Substitutions in a nanobody against a DUF4440 domain

The target is a DUF4440 domain-containing protein from Teredinibacter turnerae.

Target sequence: MQEVIELEKRLLEPAIRRSRPLHESLLHPEFVEIGYSGTEYTREDVIVSLVSCSGIEDKFFTRDFSLGPVTESLCLLTYKSASVQELGEMHRFAIRSSIWKFEGGRWQLRFHQATPVVEGFSTIT

Starting nanobody, numbered sequentially along the chain: QVQLVETGGGLVQPGGSLRLSCTASGFTVGSNHMTWYRQAPGKQRELVAVILANGDETNYTDSVRGRFTISRDNTKNMVYLQMNSLKPEDTAVYYCNVLTRASWGQGTQVTVSS

Backbone model:
């Protein structure tokens, strides 16, 4: 179950994000996401958006992962994130929630939501 | 349980070649996206190569494209990484992995030095 923390980070790797077949394998068929702006995305919306990005993307820093088992095959993951600009400045601070589901010998992301943290820096650190 | 055992690393001179092997158990390599990652001292693990499930489609990080080749043998449940024209910056511990699981083996050390 601790492995879902690594799988969450794997979704942030550019080589994984830009590859439709690799990204798809980590997403549950019923995956849904609520983005930083409050926009709701389907699984296909997320995949198309990531495949369409041509290599100019913000880097994410993540920290303070907290894993909460719900069942043997279902867990809640929360963590803090920020986008990093070219000069190292951080913005778009968020606390993120993910639900991972284990089925058919594999973990897949079932749900993801970003909650913006407007006050930012001291809350995130 | 998913288990991965990497072998074939060693010390080579620049321009040399090595072939890494990965023995997998607990799953079928042919039905999964299989990857090679590497981790240099003081750096995070990075994806090096991938071979897609149910076929032979491959992809590579730019720094190794044209020099490294990922392959598999489904009858032996093994994955390989042929590394040619090795450079000092290829020095790292190399790990194979199945994309949907984060079960890491001990890896195999590759050292490229003059």
């Amino acid at each position: 179950m601790q492995e879902v923390i690594e799988l969450e980070k794997r979704l942030l790797e550019p080589a994984i994000r830009r590859s439709r077949p690799l990204h798809e394998s980590l997403l549950h068929p019923e995956f849904v996401e609520i983005g930083y702006s409050g926009t709701e995305y389907t699984r296909e919306d997320v995949i198309v958006s990531l495949v369409s990005c041509s290599g100019i993307e913000d880097k994410f820093f993540t920290r303070d992962f907290s894993l909460g088992p719900v069942t043997e095959s279902l867990c809640l993951l929360t963590y803090k994130s920020a986008s990093v600009q070219e000069l190292g400045e951080m913005h778009r601070f968020a606390i993120r929630s993910s639900i991972w589901k284990f089925e058919g010998g594999r973990w897949q992301l079932r749900f993801h939501q970003a909650t913006p943290v407007v006050e930012g820096f001291s809350t995130i650190t | 349980q998913v288990q991965l055992v990497e072998t074939g690393g060693g010390l080579v001179q620049p321009g040399g070649s090595l072939r890494l092997s990965c023995t997998a158990s607990g799953f079928t390599v042919g039905s999964n996206h299989m990857t090679w990652y590497r981790q240099a001292p003081g750096k995070q693990r990075e994806l090096v190569a991938v071979i897609l499930a149910n076929g032979d489609e491959t992809n590579y990080t730019d720094s190794v494209r044209g020099r490294f080749t990922i392959s598999r043998d489904n009858t032996k449940n093994m994955v390989y990484l042929q590394m040619n024209s090795l450079k000092p910056e290829d020095t790292a511990v190399y790990y194979c992995n199945v994309l949907t699981r984060a079960s890491w083996g001990q890896g195999t050390q590759v050292t490229v030095s003059s």

Every structure and every statement about binding here comes from computation, not measurement.

Q: What happens when the nanobody's His33 goes to Tyr and Arg101 to Ser? His33, in CDR1, touches target Pro21 and Leu22 and hydrogen-bonds to the Pro21 backbone. Arg101, in CDR3, forms a salt bridge with target Glu3, lies against Phe102 and bonds through its backbone to Arg10.

A: Predicted affinity decreases sharply, and the variant has no reliable placement. Serine cannot replace arginine's charge or reach, but either substitution could be responsible.

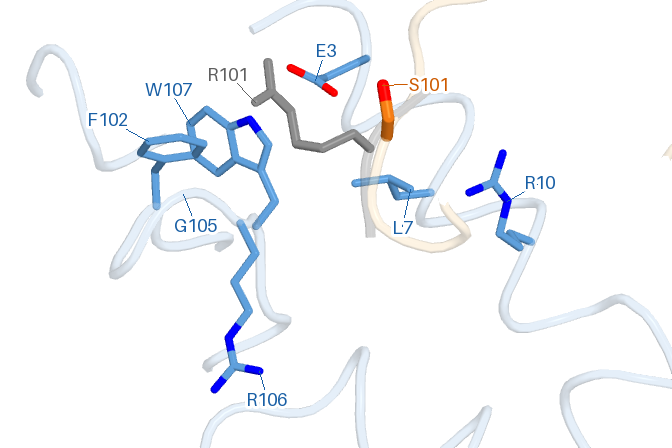
Arg101 to Ser, overlaid on the earlier pose near target Glu3, Arg10 and Phe102, with the old side chain gray, the new one orange and target residues blue. Throughout, dashed lines are the polar contacts of just the one model drawn; the text goes by what most predictions agree on, which may be fewer bonds.

Q: How about Thr100 to Phe with Arg101 to Asp? Thr100 rests against target Ser25 and Arg106, while Arg101 pairs with target Glu3.

A: This variant is predicted to bind far more weakly, and its position is uncertain. The ring may be too bulky, and aspartate would bring negative charge toward a glutamate, though the effects cannot be separated here.

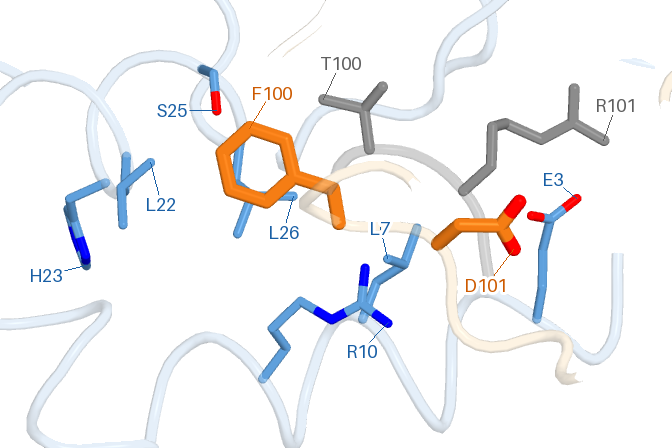
Thr100 to Phe and Arg101 to Asp, overlaid on the earlier pose near target Glu3, Arg10 and Ser25.

Q: What does Thr100 to Met do alone, at that same spot by target Ser25 and Arg106?

A: The modelled interface deteriorates badly, leaving no dependable pose. Methionine and phenylalanine are both larger than threonine and lack its hydroxyl, so the site may prefer something compact and polar.

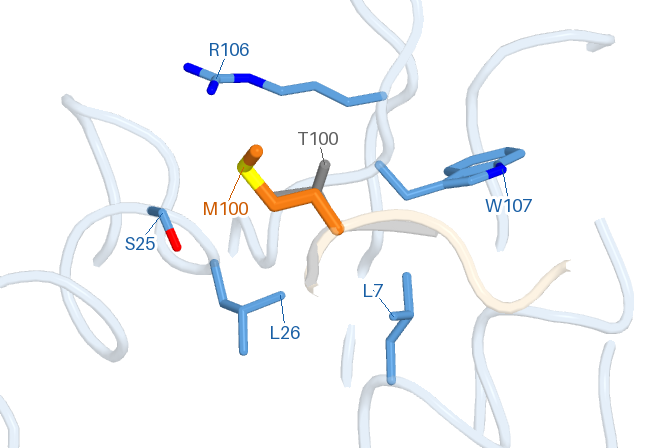
Thr100 to Met, with target Ser25, Arg106 and Trp107.

Q: What about Asn97 to Gln with Val98 to Tyr? Both CDR3 residues hydrogen-bond to target Arg10, Val98 through its backbone.

A: The pair is computed to be strongly unfavorable, and no convincing complex emerges. A longer amide could overshoot Arg10, or the tyrosine could disturb the base of the loop. The starting design remains the current lead.

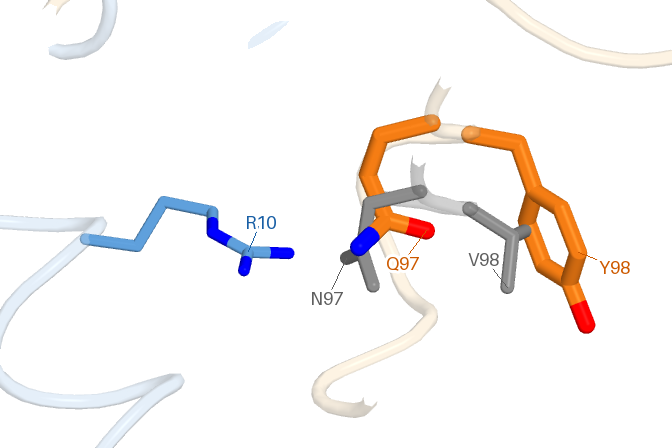
Asn97 to Gln and Val98 to Tyr, with target Arg10.

Q: How do Gly30 to Arg and Leu99 to Ile fare? Gly30, in CDR1, has no consistent contact with the target. Leu99, in CDR3, touches target Arg10 and Leu22 and makes a backbone hydrogen bond to Arg10.

A: Predicted affinity increases, and both substitutions carry into the current lead. Ile99 keeps leucine's contacts and also reaches target Ile16, while Arg30 finds no steady partner. Isoleucine's branching may suit this hydrophobic patch, but neither substitution is tested alone, and the Ile16 contact comes and goes in later models.

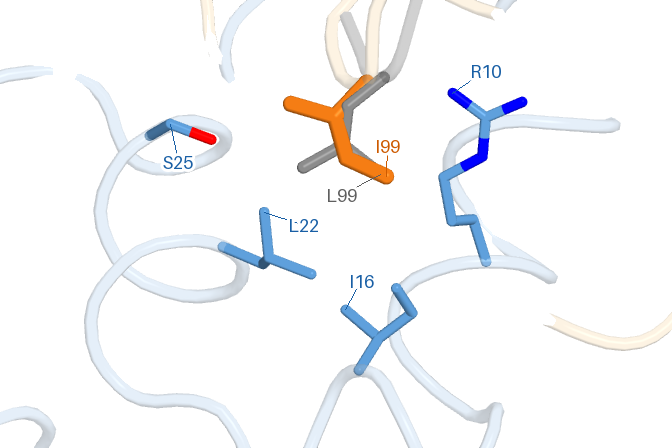
Leu99 to Ile, with target Arg10, Ile16 and Leu22.

Q: What follows from Val50 to Tyr? This CDR2 valine sits against target Leu22.

A: The variant is predicted to bind more tightly and becomes the current lead. Tyr50 still meets Leu22, and now also touches and hydrogen-bonds to target Ser19, although the nanobody's His33 no longer nestles against Pro21. Tyrosine probably fits because its ring covers the leucine while its hydroxyl reaches a polar loop residue.

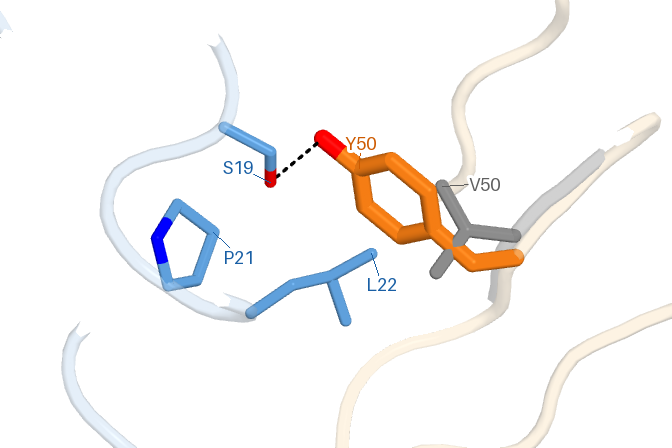
Val50 to Tyr, with target Ser19, Pro21 and Leu22.

Q: What is the effect of Arg101 to Asp by itself? The arginine contacts target Glu3, Arg10 and Phe102.

A: It is predicted to bind far worse. Asp101 retains only the backbone bond to Arg10. Despite some added packing elsewhere, the variant also loses interactions the current lead has by now: a salt bridge from framework Arg45 to target Glu6, and a backbone bond from Thr100 to target Trp107. A short, acidic side chain seems poorly matched to a site beside Glu3.

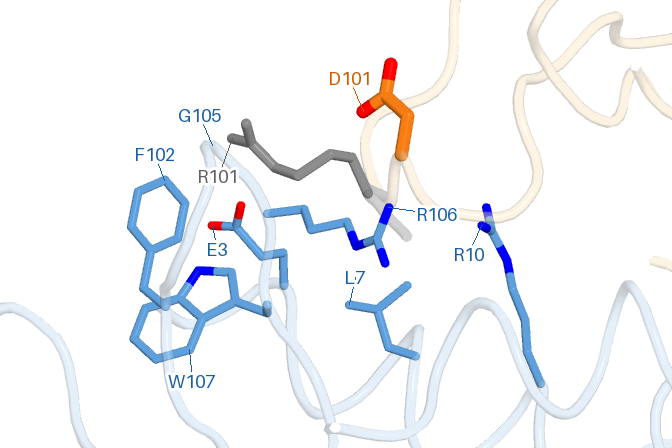
Arg101 to Asp, with target Glu3, Arg10 and Phe102.

Q: And Arg101 to Pro, replacing the residue that spans target Glu3 and Phe102 and bonds to Arg10?

A: Predicted affinity decreases steeply, with no trustworthy pose. Proline removes the charge and the long side chain, and its constrained backbone may also bend CDR3 out of shape.

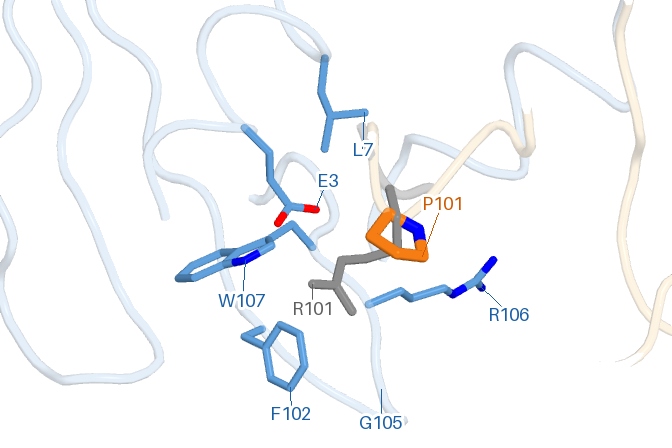
Arg101 to Pro, with target Glu3, Leu7 and Phe102.

Q: What comes of Ala102 to Arg? This CDR3 alanine lies against Glu3, Glu6 and Leu7 on a target helix, with a backbone hydrogen bond to Glu3.

A: The substitution is computed to be highly unfavorable, and the nanobody has no well-defined placement. Nearby glutamates might seem to invite a positive charge, but alanine sits so close to the helix that arginine probably has no room.

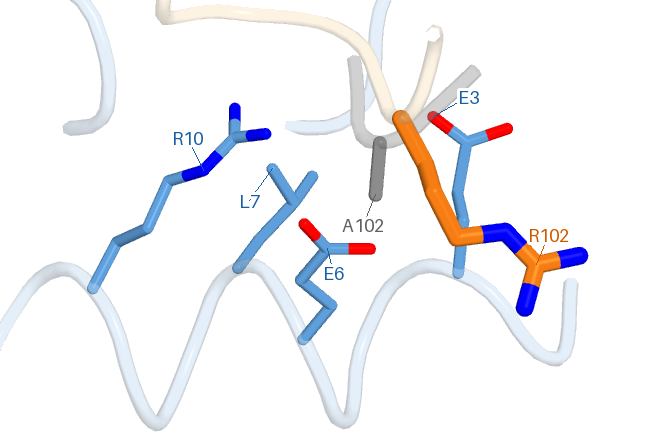
Ala102 to Arg, with target Glu3, Glu6 and Leu7.

Q: How does the nanobody respond to Tyr50 to His with Asn97 to Lys? Tyr50 engages target Ser19 and Leu22, and Asn97 hydrogen-bonds to target Arg10.

A: The modelled interface deteriorates greatly. His50 keeps Leu22 but loses Ser19, and Lys97 puts a positive charge close to Arg10. The nanobody's Arg101 also loses its salt bridge to Glu3. Both the shorter ring and charge repulsion plausibly contribute.

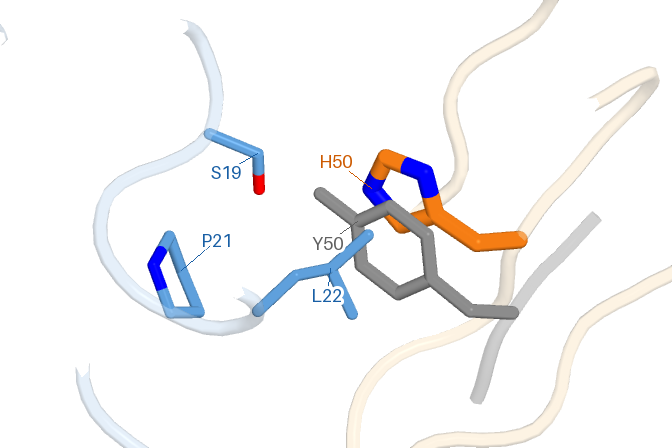
Tyr50 to His, with target Ser19, Pro21 and Leu22.

Q: What about Arg101 to Tyr, putting a ring where arginine meets target Glu3 and Phe102?

A: This variant is predicted to bind worse, though the drop is smaller than with aspartate or proline. Tyr101 keeps the backbone bond to Arg10 but touches neither Glu3 nor Phe102, and the nanobody's Arg45, Asn97 and Thr100 lose polar interactions. Size alone apparently cannot stand in for a flexible, positively charged chain.

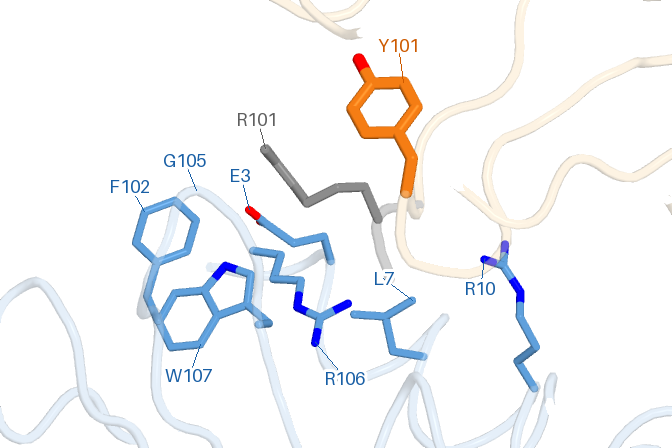
Arg101 to Tyr, with target Glu3, Arg10 and Phe102.

Q: What happens with Ala102 to Thr and Ser103 to Asp? Ala102 fits against target Glu3, Glu6 and Leu7, while Ser103 only grazes Glu3.

A: Predicted affinity decreases by a wide margin. Thr102 touches the same residues but loses the backbone bond to Glu3, and Asp103 makes no lasting contact. The bonds from Asn97 to target Arg10 and Thr100 to target Trp107 also go. Threonine's branch may displace the loop, or the acidic helix may repel aspartate.

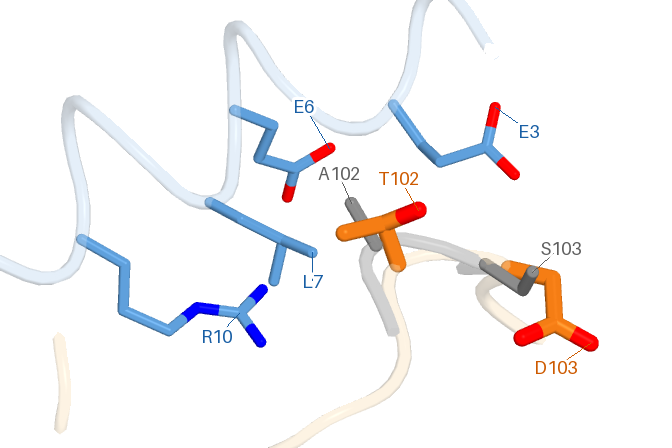
Ala102 to Thr and Ser103 to Asp, with target Glu3, Glu6 and Leu7.

Q: How does Ala102 to Asp do, in that same position against target Glu3, Glu6 and Leu7?

A: It is predicted to bind much more weakly, and the pose shifts. Asp102 keeps the backbone bond to Glu3 but loses Leu7 and brings its negative charge near Glu6, whose salt bridge with the nanobody's Arg45 disappears. Since arginine also fares poorly here, limited space is the likely common problem, with repulsion adding to it for aspartate.

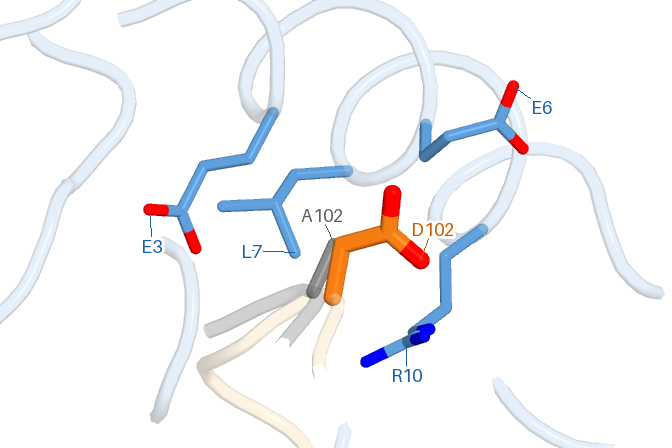
Ala102 to Asp, with target Glu3, Glu6 and Leu7.

Q: What does Ser103 to Val do? The serine, late in CDR3, only brushes target Glu3.

A: The modelled interface improves, and Val103 joins the current lead. It makes just as little contact with Glu3, so the contacts do not explain the gain. Valine might steady the loop's shape, but that is conjecture.

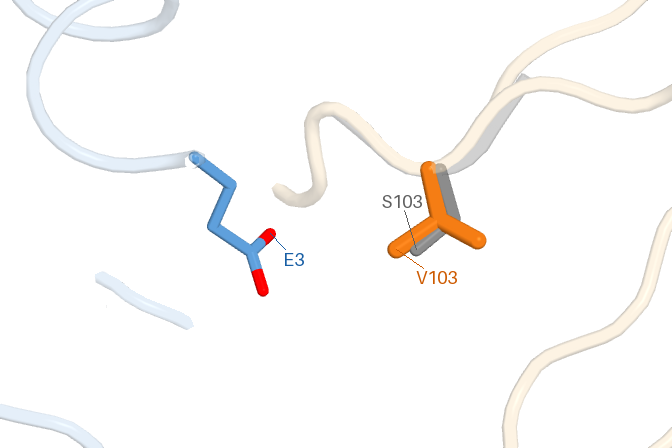
Ser103 to Val, with target Glu3.

Q: What about Tyr50 to His together with Asn97 to Tyr? The original residues hydrogen-bond to target Ser19 and Arg10, respectively.

A: The combination is computed to be very unfavorable. His50 again touches only Leu22. Tyr97 leans on Arg10 without a hydrogen bond, and the nanobody's Ile99 loses its hold on Arg10 while picking up target Ile16 and Leu26. The ring may crowd the arginine, though the loss of Ser19 could matter too.

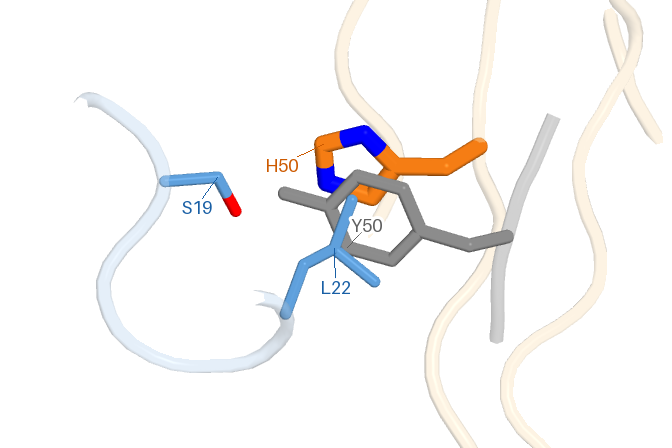
Tyr50 to His, with target Ser19 and Leu22.

Q: What results from Ile99 to Leu with Ala102 to Pro? Ile99 contacts target Arg10 and Leu22, and Ala102 lies along the target helix, bonded through its backbone to Glu3.

A: The variant is predicted to bind much worse. Leu99 keeps Leu22 and the backbone bond to Arg10, but no longer rests against that arginine. Pro102 still touches Glu3, Glu6 and Leu7, yet has no backbone NH to donate, and the bond to Glu3 is lost, as is Thr100's to target Trp107. Proline is the likelier cause, since the starting design accommodates leucine, but this variant does not isolate it.

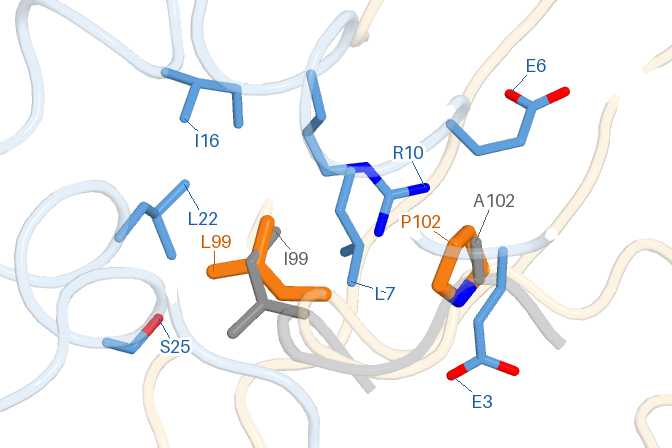
Ile99 to Leu and Ala102 to Pro, with target Glu3, Glu6, Arg10 and Leu22.

The best design overall carries Gly30 to Arg, Val50 to Tyr, Leu99 to Ile and Ser103 to Val. It is predicted to bind far better than the start, with a confidently modelled interface.

Final sequence: QVQLVETGGGLVQPGGSLRLSCTASGFTVRSNHMTWYRQAPGKQRELVAYILANGDETNYTDSVRGRFTISRDNTKNMVYLQMNSLKPEDTAVYYCNVITRAVWGQGTQVTVSS

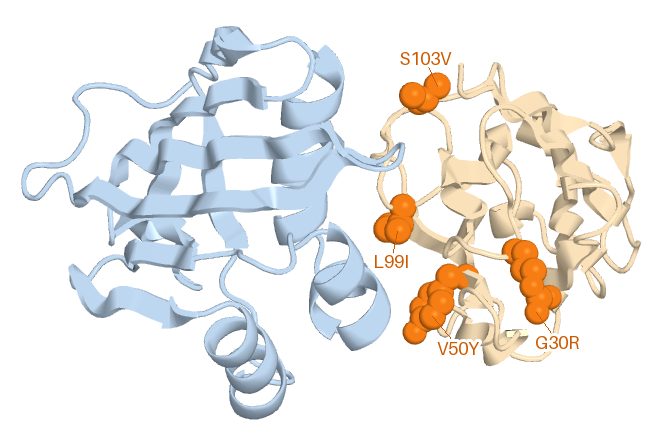
The final complex, with the target pale blue, the nanobody pale orange and side chains that differ from the start as orange spheres.

For this target, the predictions favor a CDR3 that fits closely against the helix bearing Glu3, Glu6, Leu7 and Arg10. On the nanobody, that means a small hydrogen-bonding residue at 97 for target Arg10, a branched hydrophobic one at 99 for Arg10 and Leu22, and compact threonine at 100, whose backbone pairs with target Trp107. Position 101 favors arginine, reaching target Glu3 and Phe102, and position 102 favors alanine with its backbone free to bond. Valine is preferred at 103 for reasons that remain unclear.

Outside CDR3, the predictions favor tyrosine at 50 to span target Ser19 and Leu22. His33 and Leu52 meet target Pro21, while the framework supplies Tyr37 for Glu13, Leu47 for Ala15, and Arg45 and Trp104 for Glu6, though none of these is tested alone. The models argue against extra bulk at 100 or 102, and against acidic residues or proline at 101 or 102. On the evidence of paired substitutions only, they also discourage large or positive side chains facing target Arg10 from position 97.